# Substitutions in an antibody Fv against a YebG family protein

The target is a YebG family protein from the Alteromonas/Salinimonas group.

Target sequence (residues unprefixed): MAITVQYVVTHKEVEKLVTTDKKAADQYDKMLDTADNLAGFMAAMGVKMEEAHMEELSIMLAKNKEKVNKLLKGTSLDSVLEDSSAEVVKLKAGNEN

Starting Fv (heavy chain H:, light chain L:, each numbered sequentially): VH: EVKLLESGPGLVAPSESLSITCTISGFLLAFYAISWIRQPPGKGLEWLGVIGGSGLTFFNSLFKSRLSITRDNSKSQVFLEMDSLQTDDTAMYYCAKGEYLFTMDYWGQGTSVTVSS VL: EIVMTQSPKFMSTSIGDRVNITCKATQNVRLYVTWYQQKPGQSPQALIFLTRKRHTGVPARFTGSGSGTDFTLTINNVKSEDLADYFCLQTYSDEPTFGSGTKLEIK

This is the structural model for those sequences.
């Protein structure tokens, strides 16, 4: 007998993630909650935007919340973007620095 | 590691339909945009359309009547469908990951599609 | 549709040279220009986003400049691995458009 446990994360009745990793499902669900709160906040402050576009923006902000937090604390844009510079791009990295 | 892999039929007869699958790994499909781009042999790049993390889609107006972009988040797959292919639809077809709707930061290796009788 | 006119179409250069590739947009695209490199037999790779920001791992000899309608990719101290096609892309509109491309050959 094989029993498989799957965690399904839904958002607005759309299946967003299916995983066997409970921690990943919980983190993803929490991030979607953050995106919903951001969308709700912007709407409450008077931002008028088509619902799908608001969702796209809110997801982008939520998944980048650490960078957004640094910006809100006064870290410069260039510094925030440099913090992601460790990710390898397939062009040859900086022998020229 | 971010990976995108296109899988398509290779050869398609004129007037038939094309279906290409983009299978991704190393990121969650629900958080990123997936664009489709093609490149006819020896020619430049042509943006076809995009599906965002929310499922919102945009299409190149020249192809809008023939294109469909859909996805299955649970399978980490995005699907491109194009109808009524002609010989000038022969190209390398790419999918690409973007941070937001119109960015294309990481590309797959592409899949070649030839439209020939 | 916003058209990106890219120049030159072909360029032959020597190792160590400085190369300029230009794109001109038919409308003001602010700073929403990205540059791509496509080496022979490979898929495109992003070099520069937001006109002048280098992607992670891109050598400092690649720089971008411009705004509005006129944009330039500069390659300083050209190396043999820079043999490629180069494309600009505008992402200001809901229908992104690529430039026609520049083929860079190394003598």

Every structure and outcome here comes from computed models of the complex, and none is measured.

1. What do H:F31W in CDR-H1 and H:G52K in CDR-H2 do together? Result: the candidate comes out far behind the starting design in the prediction. Originally H:F31 rests against target Y28, M31, I59 and K63, while H:G52 just grazes E56. With both enlarged, the Fv cannot be placed reliably. Crowding is plausible, but neither substitution can be blamed alone.

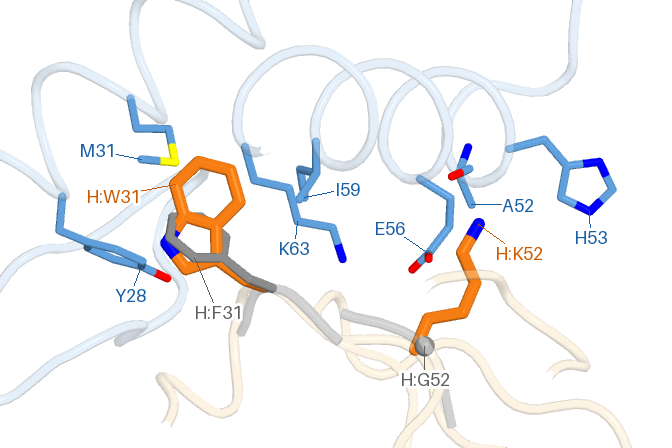
H:F31W and H:G52K overlaid on the earlier pose, with old side chains gray, new ones orange, and target residues including Y28, M31, E56 and K63 blue. Only one of the repeated predictions is pictured each time, with dashes for its possible hydrogen bonds; a bond that most other predictions lack is treated as absent in the text.

2. How does H:S54L in CDR-H2 fare? Result: it falls far behind in the prediction. The serine lies against target E55 and E56 and hydrogen-bonds to E56 through both backbone and side chain. Leucine lacks that hydroxyl, but the candidate yields no dependable pose, so the cause stays open.

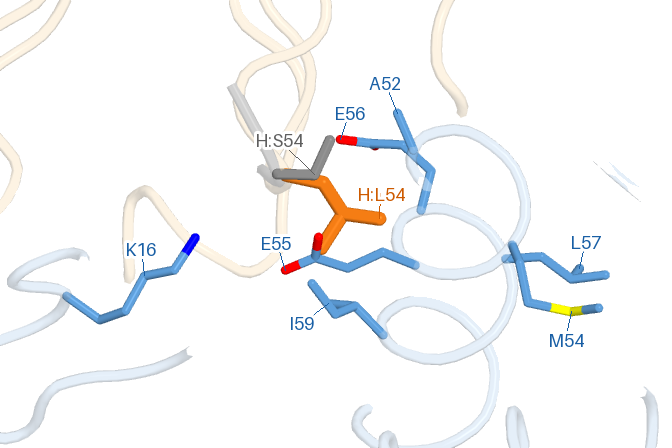
H:S54L overlaid on the earlier pose, near target E55, E56 and I59.

3. What about H:L56Y in CDR-H2 with L:R30G in CDR-L1? Result: the pair comes out ahead in the prediction and becomes the incumbent. The leucine touched target A52 and H53, whereas the tyrosine spreads along E51, A52 and E55. The Fv shifts, and L:D94 gains a hydrogen bond to H53. Light position 30 makes no lasting contact in either form, though the pairing leaves the credit unassigned.

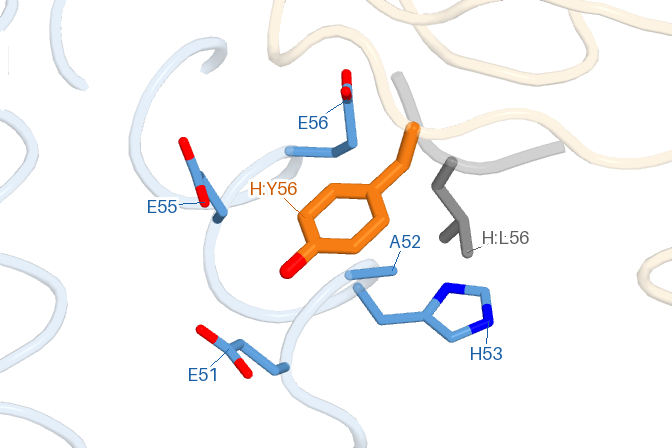
H:L56Y beside target E51, A52, H53 and E55.

4. What happens with H:G52R in CDR-H2? Result: the prediction puts it far behind the incumbent. Glycine only brushes target E56, and with arginine no credible complex emerges. Both candidates with a long, positive side chain here fare badly despite the nearby acid, which suggests a shortage of room.

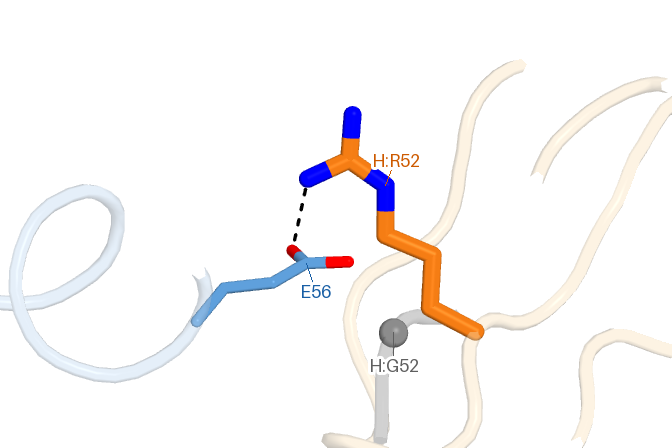
H:G52R with target E56.

5. Does H:Y100V in CDR-H3 change anything? Result: it comes out about level, and the incumbent stays. Tyrosine touches target E56 and M60, while valine keeps only M60 in a shifted pose. The ring's extra reach appears to add little.

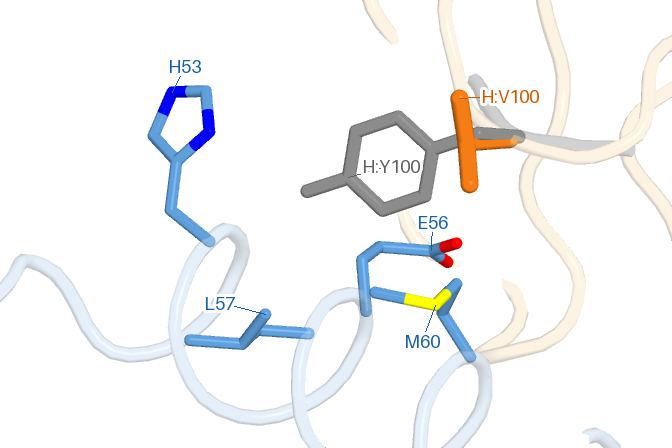
H:Y100V near target E56, L57 and M60.

6. How do H:Y32R in CDR-H1 and H:L101H in CDR-H3 fare as a pair? Result: they land far behind in the prediction. In the incumbent, H:Y32 leans on target K63 and H:L101 on E56, but the candidate has no trustworthy pose. Arginine beside a lysine could be repelled, although its effect cannot be separated from the histidine's.

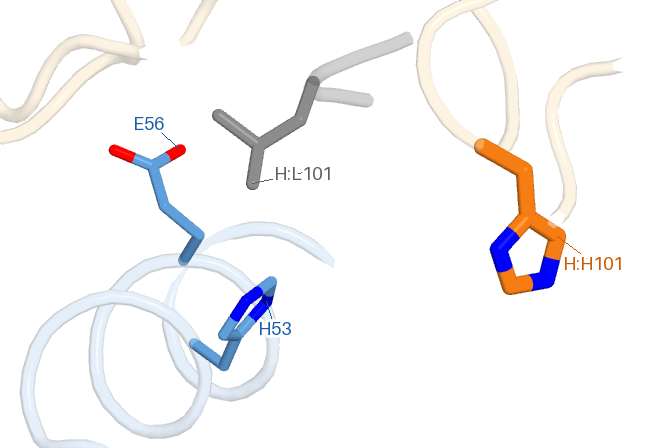
H:L101H overlaid on the earlier pose, with target H53 and E56.

7. What follows from H:Y100G in CDR-H3? Result: the prediction is roughly a tie, so tyrosine stays. Glycine gives up the contacts with target E56 and M60. As the pose shifts, H:E99 loses its salt bridge to K63, while H:F31 settles against K63 and H:S74 hydrogen-bonds to the V18 backbone. This side chain seems dispensable, perhaps because other contacts compensate.

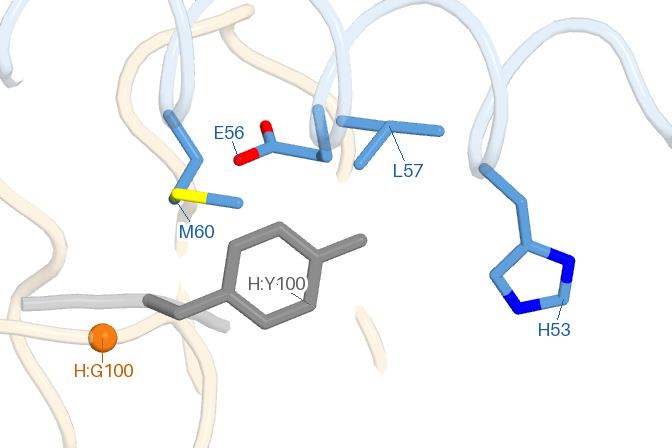
H:Y100G near target E56, L57 and M60.

8. Where does L:K53Y in CDR-L2 place? Result: it comes out ahead in the prediction and is carried forward. Lysine's salt bridge to target D78 becomes a hydrogen bond, and contact with L81 remains. The Fv moves, adding H:F31 against K63 and a hydrogen bond from H:S74 to the V18 backbone. A broad ring may suit this partly hydrophobic helix surface better than a flexible, charged chain.

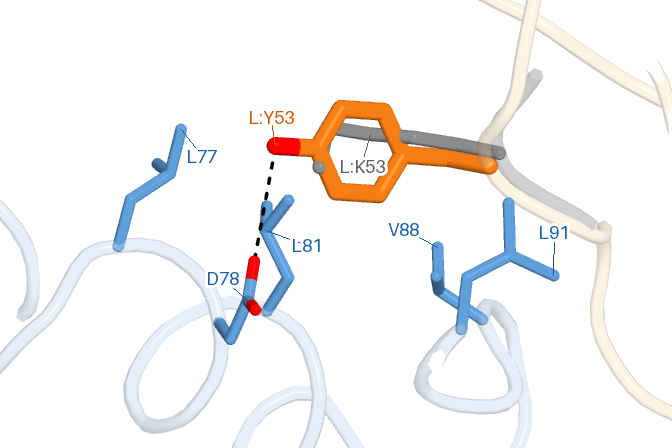
L:K53Y with target L77, D78 and L81.

9. What does H:Y32H do in CDR-H1? Result: this candidate trails the incumbent in the prediction. Tyrosine lies against target K63, but histidine hardly reaches it, and the pose shifts. The smaller, more polar ring probably fills this space less well.

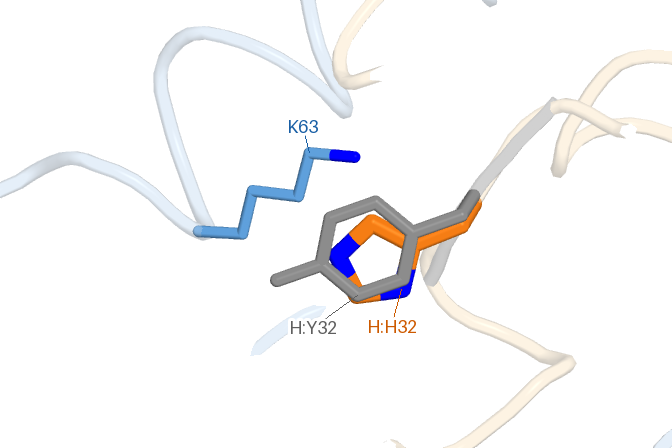
H:Y32H beside target K63.

10. How does H:Y56R in CDR-H2 compare? Result: it comes out behind in the prediction. Tyrosine hydrogen-bonds to target E51 and covers E51, A52 and E55. Arginine keeps A52 and forms salt bridges to both glutamates, while L:T56 gains a hydrogen bond to the S85 backbone. Charge pairs must compete with water, so they may not repay the loss of the ring's packing.

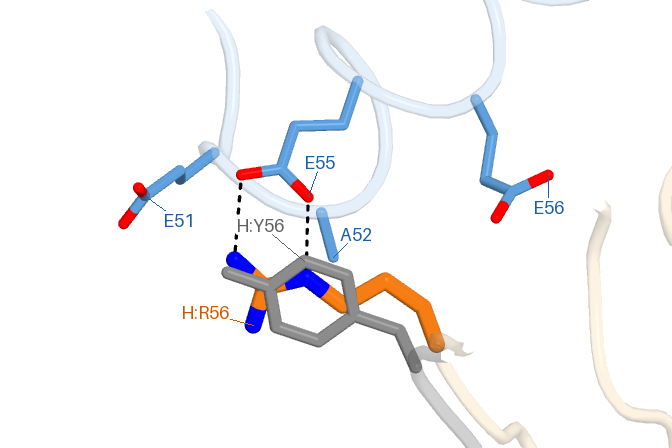
H:Y56R with target E51, A52 and E55.

11. What is the effect of L:Y53L in CDR-L2? Result: leucine finishes behind tyrosine in the prediction. The hydrogen bond to target D78 and the contact with L81 both disappear. New contacts elsewhere, H:L28 with Y28 and H:Y100 with L57, do not make up the difference. Hydrophobicity alone seems insufficient without the ring's reach.

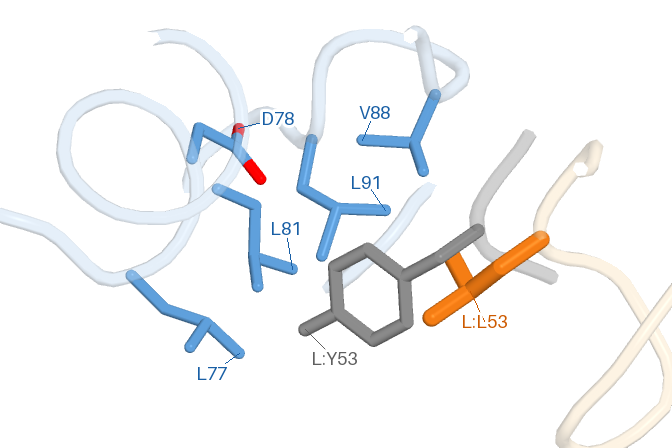
L:Y53L near target L77, D78 and L81.

12. And H:G53V in CDR-H2? Result: it moves ahead in the prediction and becomes the incumbent. Valine preserves the backbone hydrogen bond to target E56 and adds packing against I59, although H:Y32 loses touch with K63. The likely gain is a small hydrophobic side chain covering an isoleucine that glycine cannot reach.

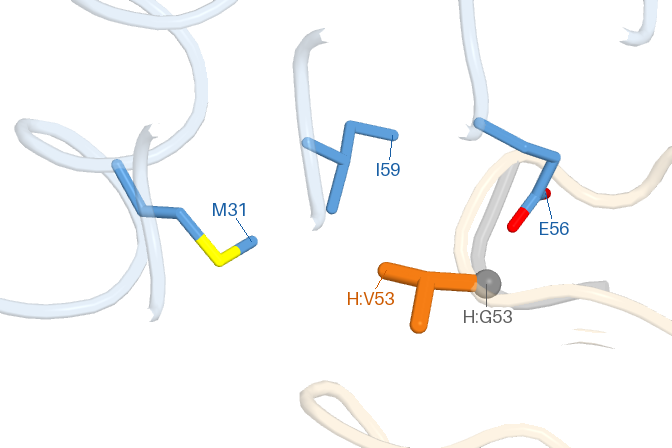
H:G53V with target M31, E56 and I59.

13. What does H:L101H in CDR-H3 do alone? Result: the prediction places it behind the incumbent. Either residue touches target E56, and the candidate even adds an L:R52 salt bridge to D78 and L:D94 packing against H53. The contacts do not explain this outcome.

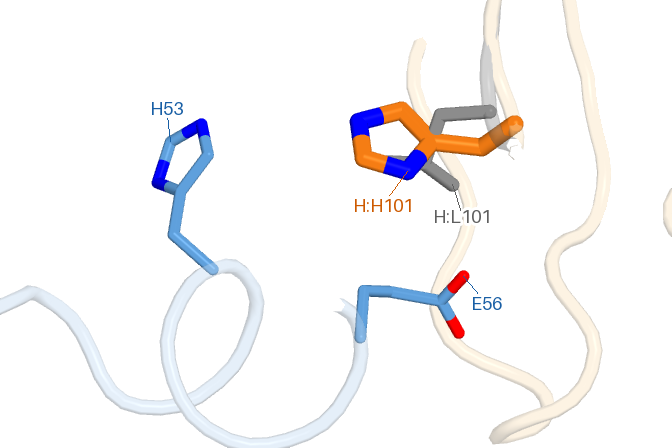
H:L101H beside target H53 and E56.

14. How does H:F58Y in CDR-H2 turn out? Result: it comes out behind in the prediction. Phenylalanine sits against target A52 and H53. Tyrosine loses A52 but hydrogen-bonds to E50 and H53, and L:R52 pairs with D78. Farther away, H:V2 leaves V88, and H:L28 loses its packing and backbone hydrogen bond with V89. Those losses may outweigh the new polar contacts.

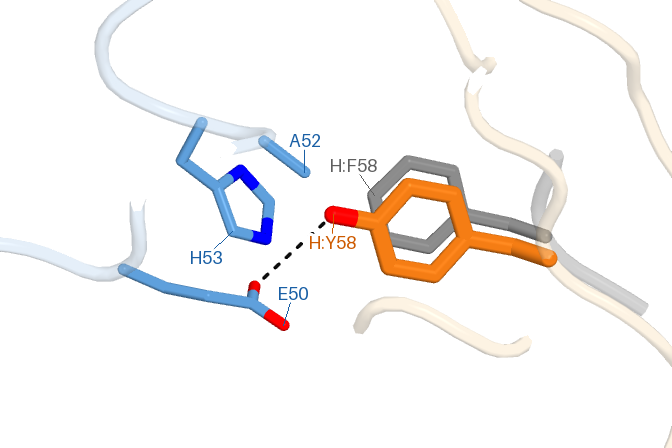
H:F58Y with target E50, A52 and H53.

15. What comes of L:Y53F in CDR-L2? Result: the two designs are about even in the prediction, and tyrosine is retained. Phenylalanine drops the hydrogen bond to target D78 but still lies against D78 and L81, while L:R52 gains a salt bridge to D78. Taken with the lysine and leucine versions, this suggests that the ring matters more than its hydroxyl.

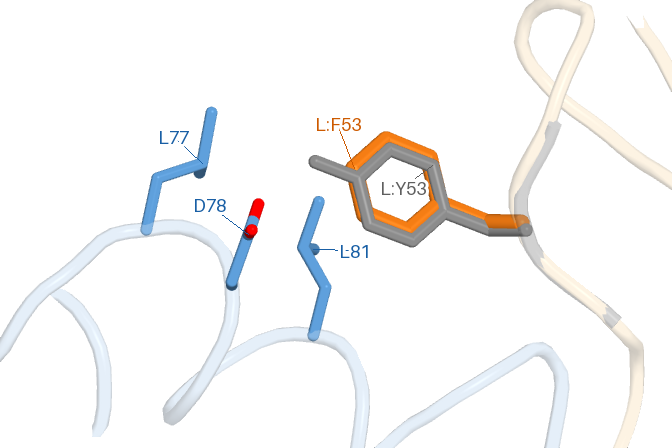
L:Y53F beside target L77, D78 and L81.

16. Where does H:F58S in CDR-H2 land? Result: it drops behind the incumbent in the prediction. Serine gives up target A52 and H53, and the pose shifts. H:Y56 picks up H53 and L:R52 pairs with D78, but H:L28 loses V89 and L91. Both replacements for H:F58 loosen the modelled hold on that target loop, so phenylalanine may help orient the whole Fv.

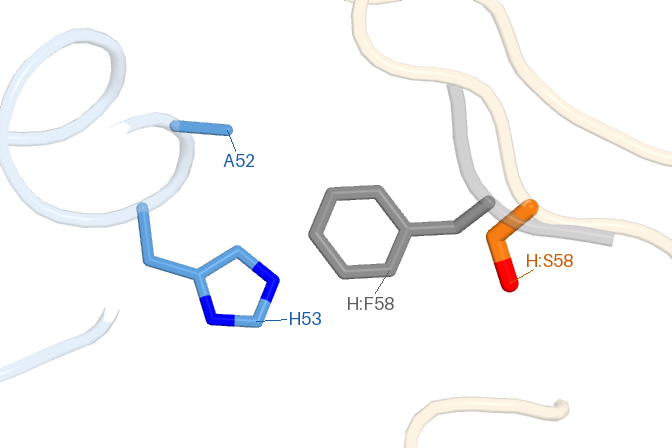
H:F58S with target A52 and H53.

17. What happens when H:S54L in CDR-H2 joins L:V29I in CDR-L1? Result: the candidate comes out about level, and neither substitution is kept. Leucine loses serine's side-chain hydrogen bond to target E56, retains the backbone bonds to K16 and E56, and touches H11, E55 and I59. H:Y56 gains contacts with E55 and E56, while H:V2 and H:L28 release V88 and V89. Light position 29 has no stable contact either way. The contrast with candidate 2 suggests that tolerance for leucine depends on the surrounding sequence.

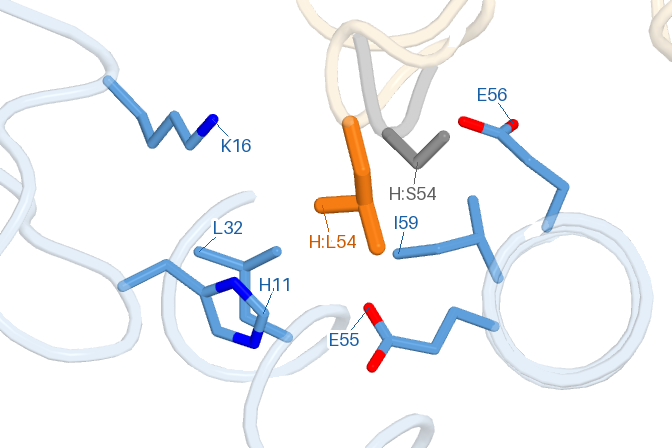
H:S54L among target H11, K16, E55, E56 and I59.

18. How does H:G26W in CDR-H1 fare? Result: the prediction is essentially unchanged, and the incumbent stands. Glycine skims target V88 and K90, whereas tryptophan rests on both and adds a backbone hydrogen bond with L91. Why these extra contacts bring no advantage is unclear.

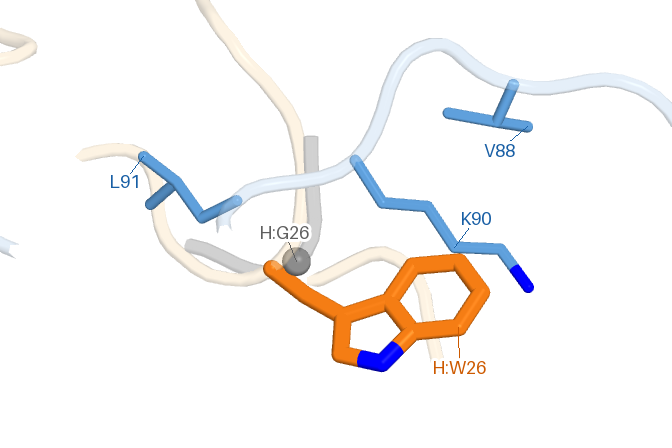
H:G26W with target V88, K90 and L91.

The best design overall is candidate 12, which carries H:G53V, H:L56Y, L:R30G and L:K53Y. It comes out far ahead of the start in the prediction, with a confidently modelled interface.

Its sequence: VH: EVKLLESGPGLVAPSESLSITCTISGFLLAFYAISWIRQPPGKGLEWLGVIGVSGYTFFNSLFKSRLSITRDNSKSQVFLEMDSLQTDDTAMYYCAKGEYLFTMDYWGQGTSVTVSS VL: EIVMTQSPKFMSTSIGDRVNITCKATQNVGLYVTWYQQKPGQSPQALIFLTRYRHTGVPARFTGSGSGTDFTLTINNVKSEDLADYFCLQTYSDEPTFGSGTKLEIK

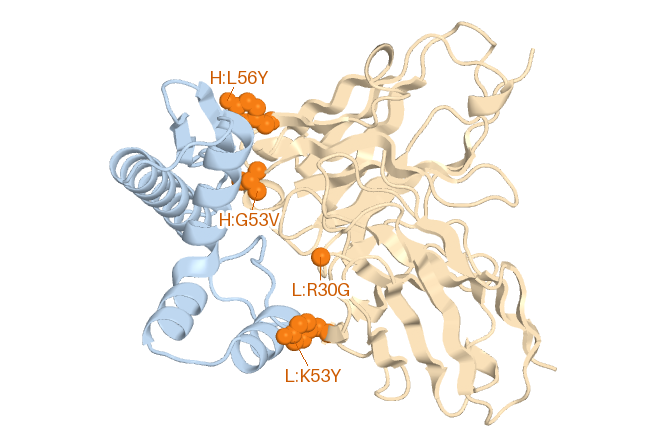
The whole final complex, with the target pale blue, the binder pale orange and the side chains that differ from the start as orange spheres.

So what does this target want from a binder? Along the helix carrying E51 to I59, the predictions favor a close-fitting, uncharged CDR-H2: glycine at H:52, valine at H:53 against I59, tyrosine at H:56 across E51, A52 and E55, and phenylalanine at H:58 against A52 and H53. Serine, which hydrogen-bonds to E56, is the safer choice at H:54. At D78 and L81, they favor an aromatic ring at L:53, either tyrosine or phenylalanine.

They also favor keeping H:Y32 and H:L101, while H:100 tolerates much smaller residues and H:26 a much larger one. The modelled interface further rests on H:F31 against Y28 and M31, H:E99 paired with K63, and H:L28 along V89 to L91, though none of these is varied alone.

The predictions argue against long, positive side chains at H:52, histidine at H:32 or H:101, tyrosine or serine at H:58, and leucine at L:53. They also discourage giving up a ring just to match a charge: at both H:56 and L:53, tyrosine comes out ahead of a residue that forms salt bridges.